# Substitutions in a minibinder against an Achromobacter YrhB domain

The target is a YrhB domain-containing protein from Achromobacter, possibly one domain of a longer chain, and the binder is a helical miniprotein of 93 residues. All structures and binding outcomes here are computational predictions, and none comes from an assay.

Target sequence: MDIDEARAVAEFYIAENMHPALQDSYIIVDDGVIVTRVGWYFPYQSRAYMETGNIDFALVGNWPIFVGIDGSCSGGAIPDLRVK

Starting binder: SLRKKMEKFIAKFLKVSLKLNGPEDKEPFLEAVEEFYDLVEEILDEKPGSKKLKKLLKEAEELIEEVKEMEVEDLEEAAKELKEIVKEVKKQL

Predicted complex (target, then binder):
């Protein structure tokens, strides 16, 4: 699995498990992706915040989505960079 | 200016919220809350009669003490609480 495939898995996870406001969506923040030997951590944020800067829409305290090289996917993944 | 300092803090806070790392992830978040407390003190110095800012400063102090006792897994609630305090202080600018 490459990073582009992993990103698609993370996007599917968002679509299936998260419920943004009606006119918002949650998007992956590509600048914050963490690459490890076992997978990828995909941080995500409100599209409305990213486009407007209005802190009312900003997600806070949301852990990245982890996608393993084995195709596994989990939300709430606290990164442990010591295992890179 | 304090308004510019607040904007810089908000950008840092959101970055910290996206990148908690390892067993010591709490420390960057705790530093962010402490930095916010100092910023509220600076704003209060320009508006020393503000009872609202004094209350918000106390809320920030209480949040610092709560975070010291939290595990990393609990920081989501603390981040949401900090966001609300930040929004209220921003209204005072």
């Amino acid at each position: 699995m490459d990073i582009d495939e992993a990103r698609a898995v993370a996007e599917f996870y968002i679509a299936e498990n998260m419920h943004p406001a009606l006119q918002d969506s949650y998007i992956i923040v590509d600048d914050g992706v963490i690459v490890t030997r076992v997978g990828w951590y995909f941080p995500y944020q409100s599209r409305a915040y990213m486009e407007t800067g209005n802190i009312d829409f900003a997600l806070v305290g949301n852990w990245p989505i982890f996608v393993g090289i084995d195709g596994s996917c989990s939300g709430g993944a606290i990164p442990d960079l010591r295992v890179k | 200016s304090l308004r510019k300092k607040m904007e810089k803090f908000i950008a840092k806070f959101l970055k910290v919220s996206l990148k908690l790392n390892g067993p010591e992830d709490k420390e960057p978040f705790l530093e962010a809350v402490e930095e916010f407390y100092d910023l509220v003190e600076e704003i209060l110095d320009e508006k020393p009669g503000s009872k609202k800012l004094k209350k918000l400063l106390k809320e920030a102090e209480e949040l610092i003490e709560e975070v010291k006792e939290m595990e990393v897994e609990d920081l989501e609630e603390a981040a949401k609480e900090l966001k609300e305090i930040v929004k209220e202080v921003k209204k005072q600018l």

The site is largely nonpolar and rich in loops. It includes the target's helical residues Y49, I55 and D56, a loop from A58 to P64, a patch around G32, I34 and P43, and a second loop carrying I78, P79 and L81. The binder meets it with helix 1, the loop that follows, and helix 4. Each candidate is compared with the parent sequence, the best design up to that point, and all substitutions are in the binder.

## The binder loop and its neighboring helices

The first candidate combines N21D with E76P and scores above the starting sequence. In the binder loop, N21 rests against target L81, whereas D21 only grazes that area. On helix 4, P76 keeps the glutamate's contact with target G61 and adds W63, while binder L18 gains target V29. A proline ring against tryptophan is a plausible benefit, but neither substitution is tested alone. Both are carried forward.

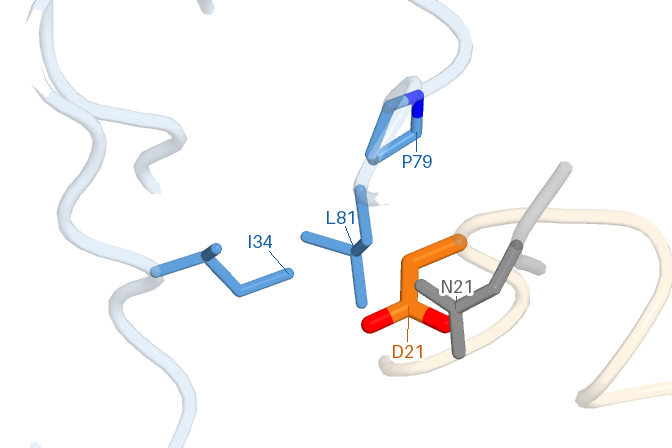
N21D near target I34, P79 and L81, with the old side chain gray, the new one orange and target residues blue. The close-ups each come from a single predicted structure, whose polar contacts are dashed; the text goes by what most predictions agree on, which may be fewer bonds.

I10Q, on helix 1, scores below the parent sequence. Binder I10 lies against target I55, and with glutamine the complex cannot be modelled with confidence. Loss of a nonpolar pairing is a reasonable guess at the cause, and I10 stays.

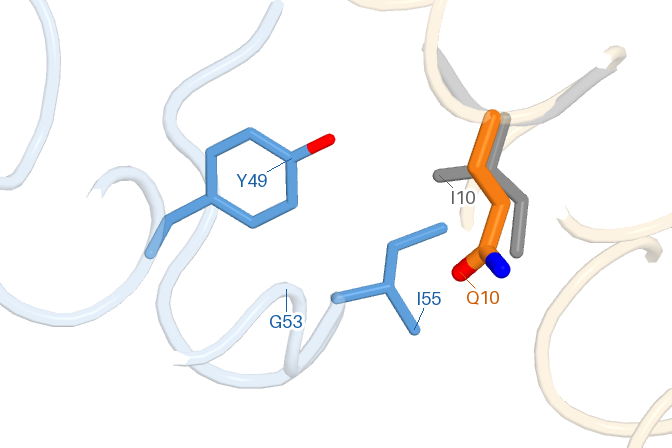
I10Q, with the variant laid onto the earlier design's pose, beside target Y49, G53 and I55.

With K19F, the candidate scores above its parent and replaces it. The loop lysine only brushes target D31 and G32, while phenylalanine settles against target G61 and W63. Nearby, binder S17 gains target V60 and binder L20 gains target G32 and P43, though the V29 contact goes. The aromatic ring probably helps seat the loop on this nonpolar surface.

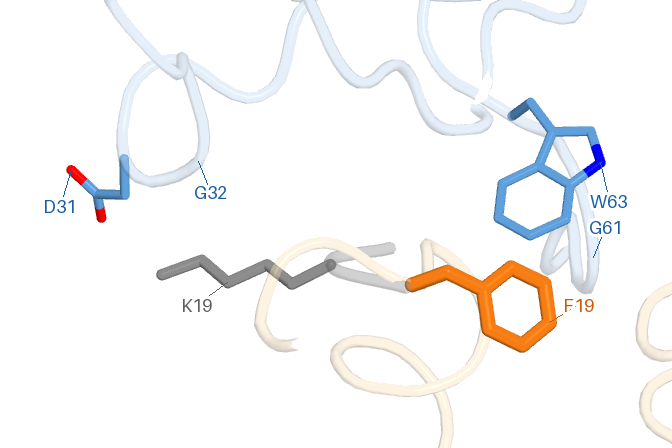
K19F with target D31, G32, G61 and W63.

E24Q scores level with the parent sequence and is not kept. It removes a negative charge from the binder loop near target D80 and adds a hydrogen bond to the backbone of target P79. Both changes look favorable, so the contacts do not explain the flat result.

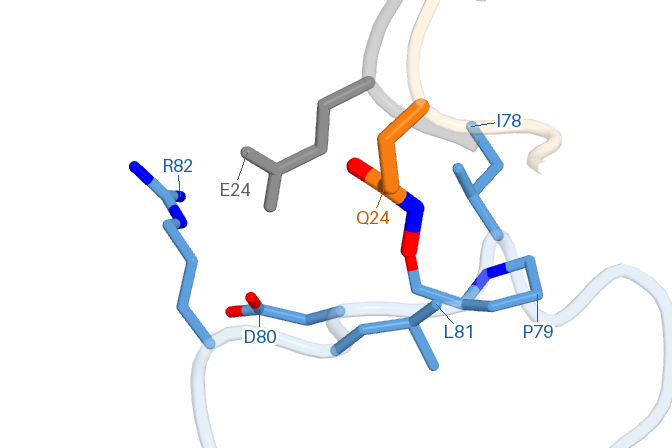
E24Q beside target I78, P79, D80, L81 and R82.

## The helices facing target Y49 and V60

L14V scores far above the parent sequence and is carried forward. On helix 1, leucine touches target Y49 and A58, while valine keeps only Y49. Binder F13 gains target I55 and binder P23 gains target I78, although binder K83 loses its hydrogen bond to the backbone of target D56. The shorter side chain may let the surrounding surfaces fit more closely.

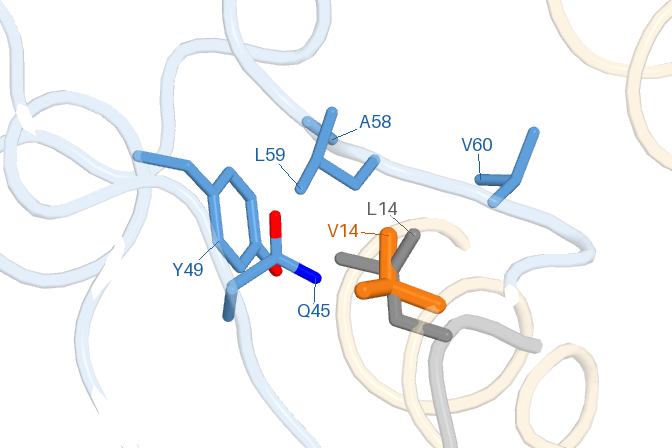
L14V among target Q45, Y49, A58, L59 and V60.

Together, S17D and K80R score below the parent. Binder S17 sits against target V60 and shares a backbone hydrogen bond with target G61, but D17 holds no stable contact. Binder F13 and L20 also lose packing. Position 80 only skims target V60 with either side chain, so suspicion falls on the aspartate, though its effect is not isolated.

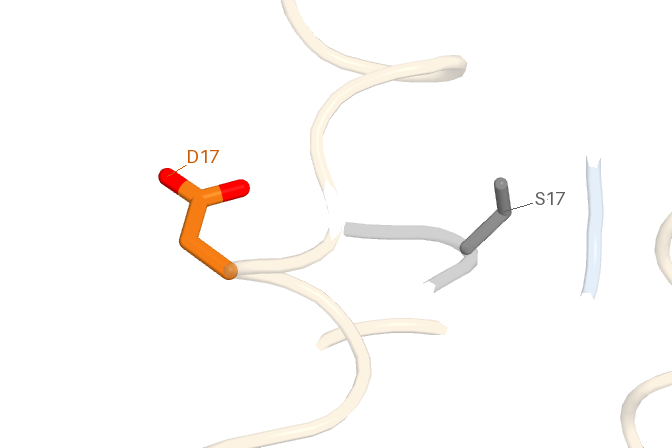
S17D, with the old binder laid onto the new pose and no target residue close enough to draw.

The candidate carrying V14W and A79T scores far below the parent sequence. W14 reaches target M50 as well as Y49, and T79 trades alanine's packing on target V60 for a hydrogen bond to the G61 backbone. Despite other new contacts, binder F13 loses target I55, F19 loses target W63, and S17 loses its backbone bond. Added bulk at either position may displace these neighbors.

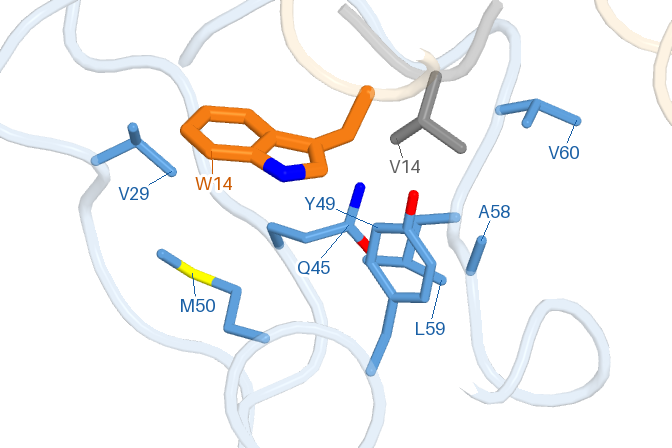
V14W with target V29, Q45, Y49, M50, A58, L59 and V60.

Pairing V14I with L18H gives a candidate that scores below its parent. I14 adds target A58 to its Y49 contact, and H18 packs against and hydrogen-bonds to target Q45, where leucine makes only glancing contacts nearby. However, binder F13 loses target I55, L20 loses target I34, and the S17 backbone bond disappears. Those losses may outweigh the gains, and either substitution could be responsible.

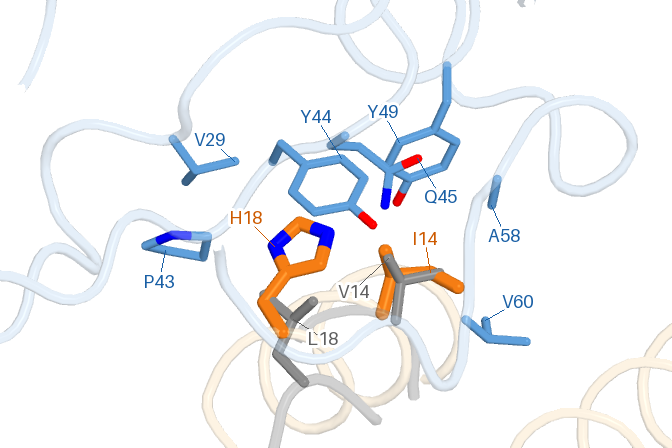
V14I and L18H with target V29, P43, Y44, Q45, Y49, A58 and V60.

On helix 4, K80D with K83R scores far below the parent sequence. Like the lysine, R83 lies on target I55 and V60 and bonds to the A58 backbone, and position 80 remains marginal. Only binder P23's contact with target I78 is lost, which hardly explains so large a drop. Added negative charge or the bulkier arginine could contribute.

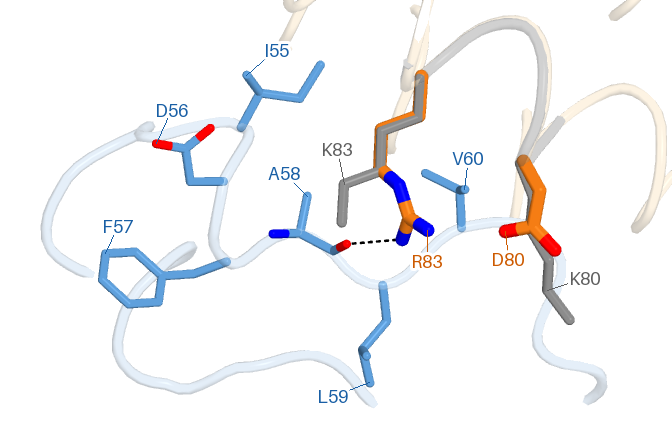
K83R and K80D beside target I55, D56, F57, A58, L59 and V60.

## Around target I78, Y49 and I34

P23A scores about the same as the parent, which is retained. The loop proline rests on target I78, whereas alanine scarcely reaches I78 or P79. That packing appears dispensable.

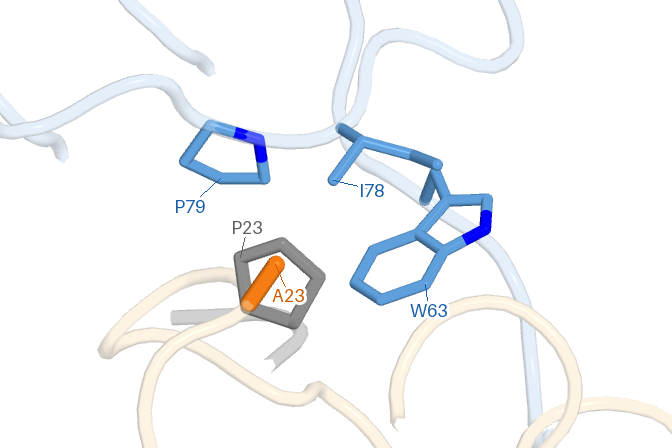
P23A near target W63, I78 and P79.

A11I also scores level with the parent sequence and is set aside. Both side chains merely graze target Y49 from helix 1. Binder E73 replaces P23 against target I78, and binder L20 loses target I34, with no evident net effect.

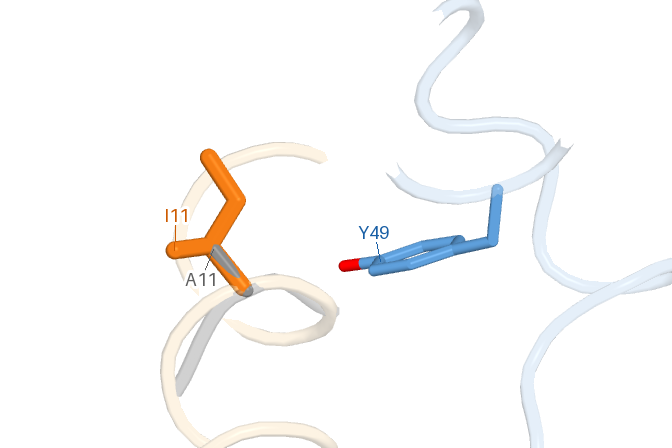
A11I beside target Y49.

At the same position, A11G scores neither above nor below the parent, so alanine stays. Glycine remains at the fringe of target Y49, and the salt bridge from binder K87 to target D56 is lost. Side-chain size seems to matter little here.

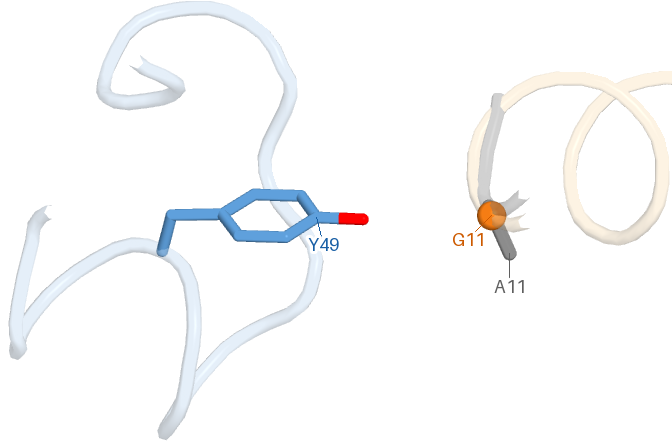
A11G beside target Y49.

The L20G candidate scores on a par with its parent and is not adopted. Leucine covers target G32, I34 and P43, while glycine makes only faint contacts. New packing may compensate, as binder F19, P23 and E73 meet target G61, W63 and I78, respectively.

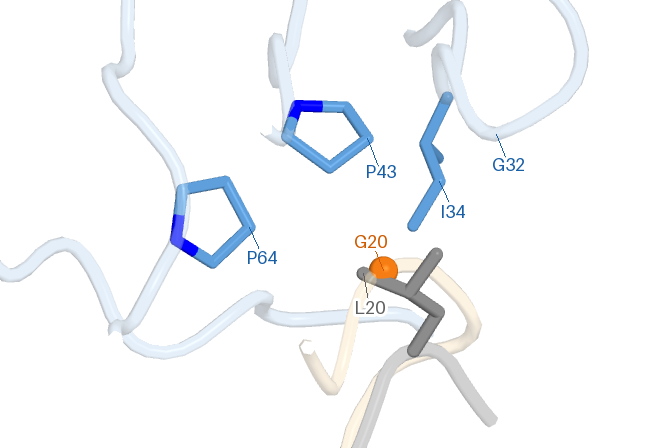
L20G with target G32, I34, P43 and P64.

## Around target I55 and D56

F13R scores far below the parent sequence. From helix 1, phenylalanine spans target I55 and V60, whereas arginine finds no lasting partner. Binder S17 loses its backbone bond, and L20 loses target G32 and I34. A charged group probably suits this nonpolar patch poorly.

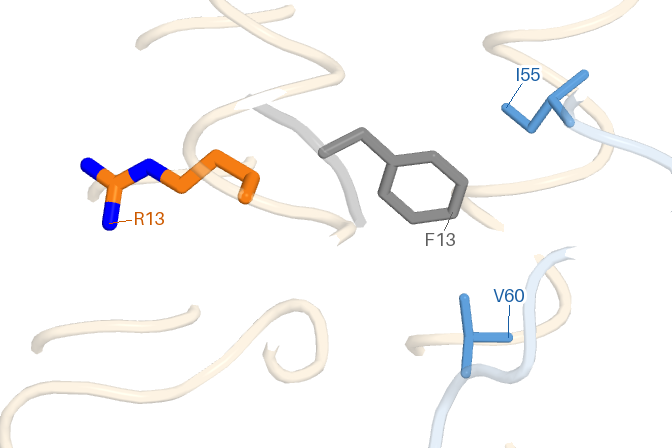
F13R beside target I55 and V60.

With F13E, the candidate scores below the parent. Glutamate only brushes target I55 and V60, and new contacts from binder K83 and K87 to I55 do not make up the difference. Since both charges fare worse, the likely shared cause is loss of the ring's packing.

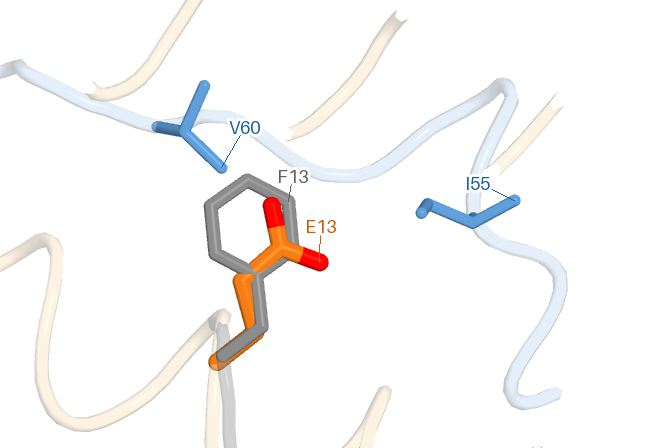
F13E beside target I55 and V60.

Combining V14I with K87G scores below the parent sequence. I14 again adds target A58, G87 gives up the lysine's salt bridge to target D56, and binder L20 loses target I34. A11G loses the same bridge without penalty, so crowding by isoleucine or loosening of helix 4 by glycine may matter more. This candidate cannot separate the two.

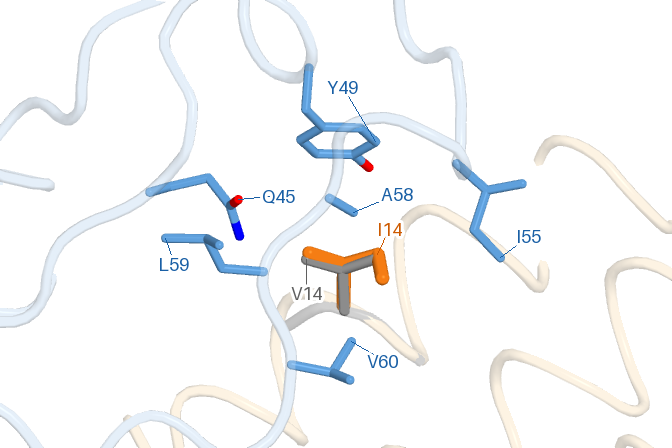
V14I among target Q45, Y49, I55, A58, L59 and V60.

## The interface as a whole

The best design carries L14V, K19F, N21D and E76P. It scores far above the starting sequence, and its interface is predicted with confidence.

Final binder: SLRKKMEKFIAKFVKVSLFLDGPEDKEPFLEAVEEFYDLVEEILDEKPGSKKLKKLLKEAEELIEEVKEMEVEDLPEAAKELKEIVKEVKKQL

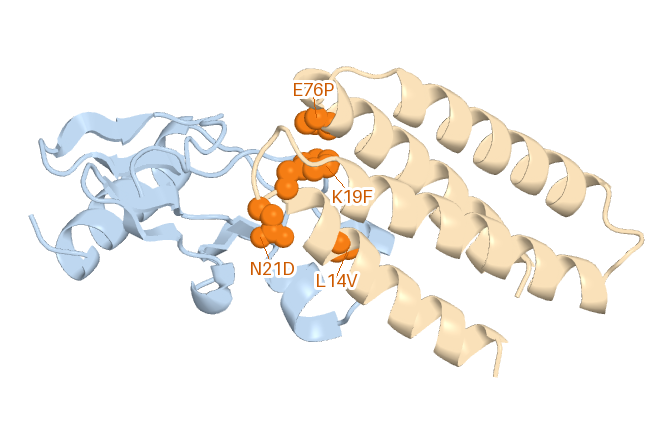
The final complex, with the target pale blue, the binder pale orange and side chains that differ from the start as orange spheres.

The predictions favor nonpolar cover for target I55 and V60, supplied by binder I10, F13, A79 and V86. They favor a compact valine at binder position 14 against target Y49, and phenylalanine at 19 against target W63, which binder P76 also touches. Binder S17 and K83 add hydrogen bonds to the target backbone at G61 and A58. Both look worth keeping, although each is altered only alongside another substitution.

The predictions disfavor glutamine at binder position 10 and either charge at 13. Every side chain larger than valine tried at 14 belongs to a lower-scoring design, though only leucine is compared in isolation. The pairs S17D with K80R and K80D with K83R are also best avoided, while binder positions 11, 20, 23 and 24 tolerate the substitutions tried.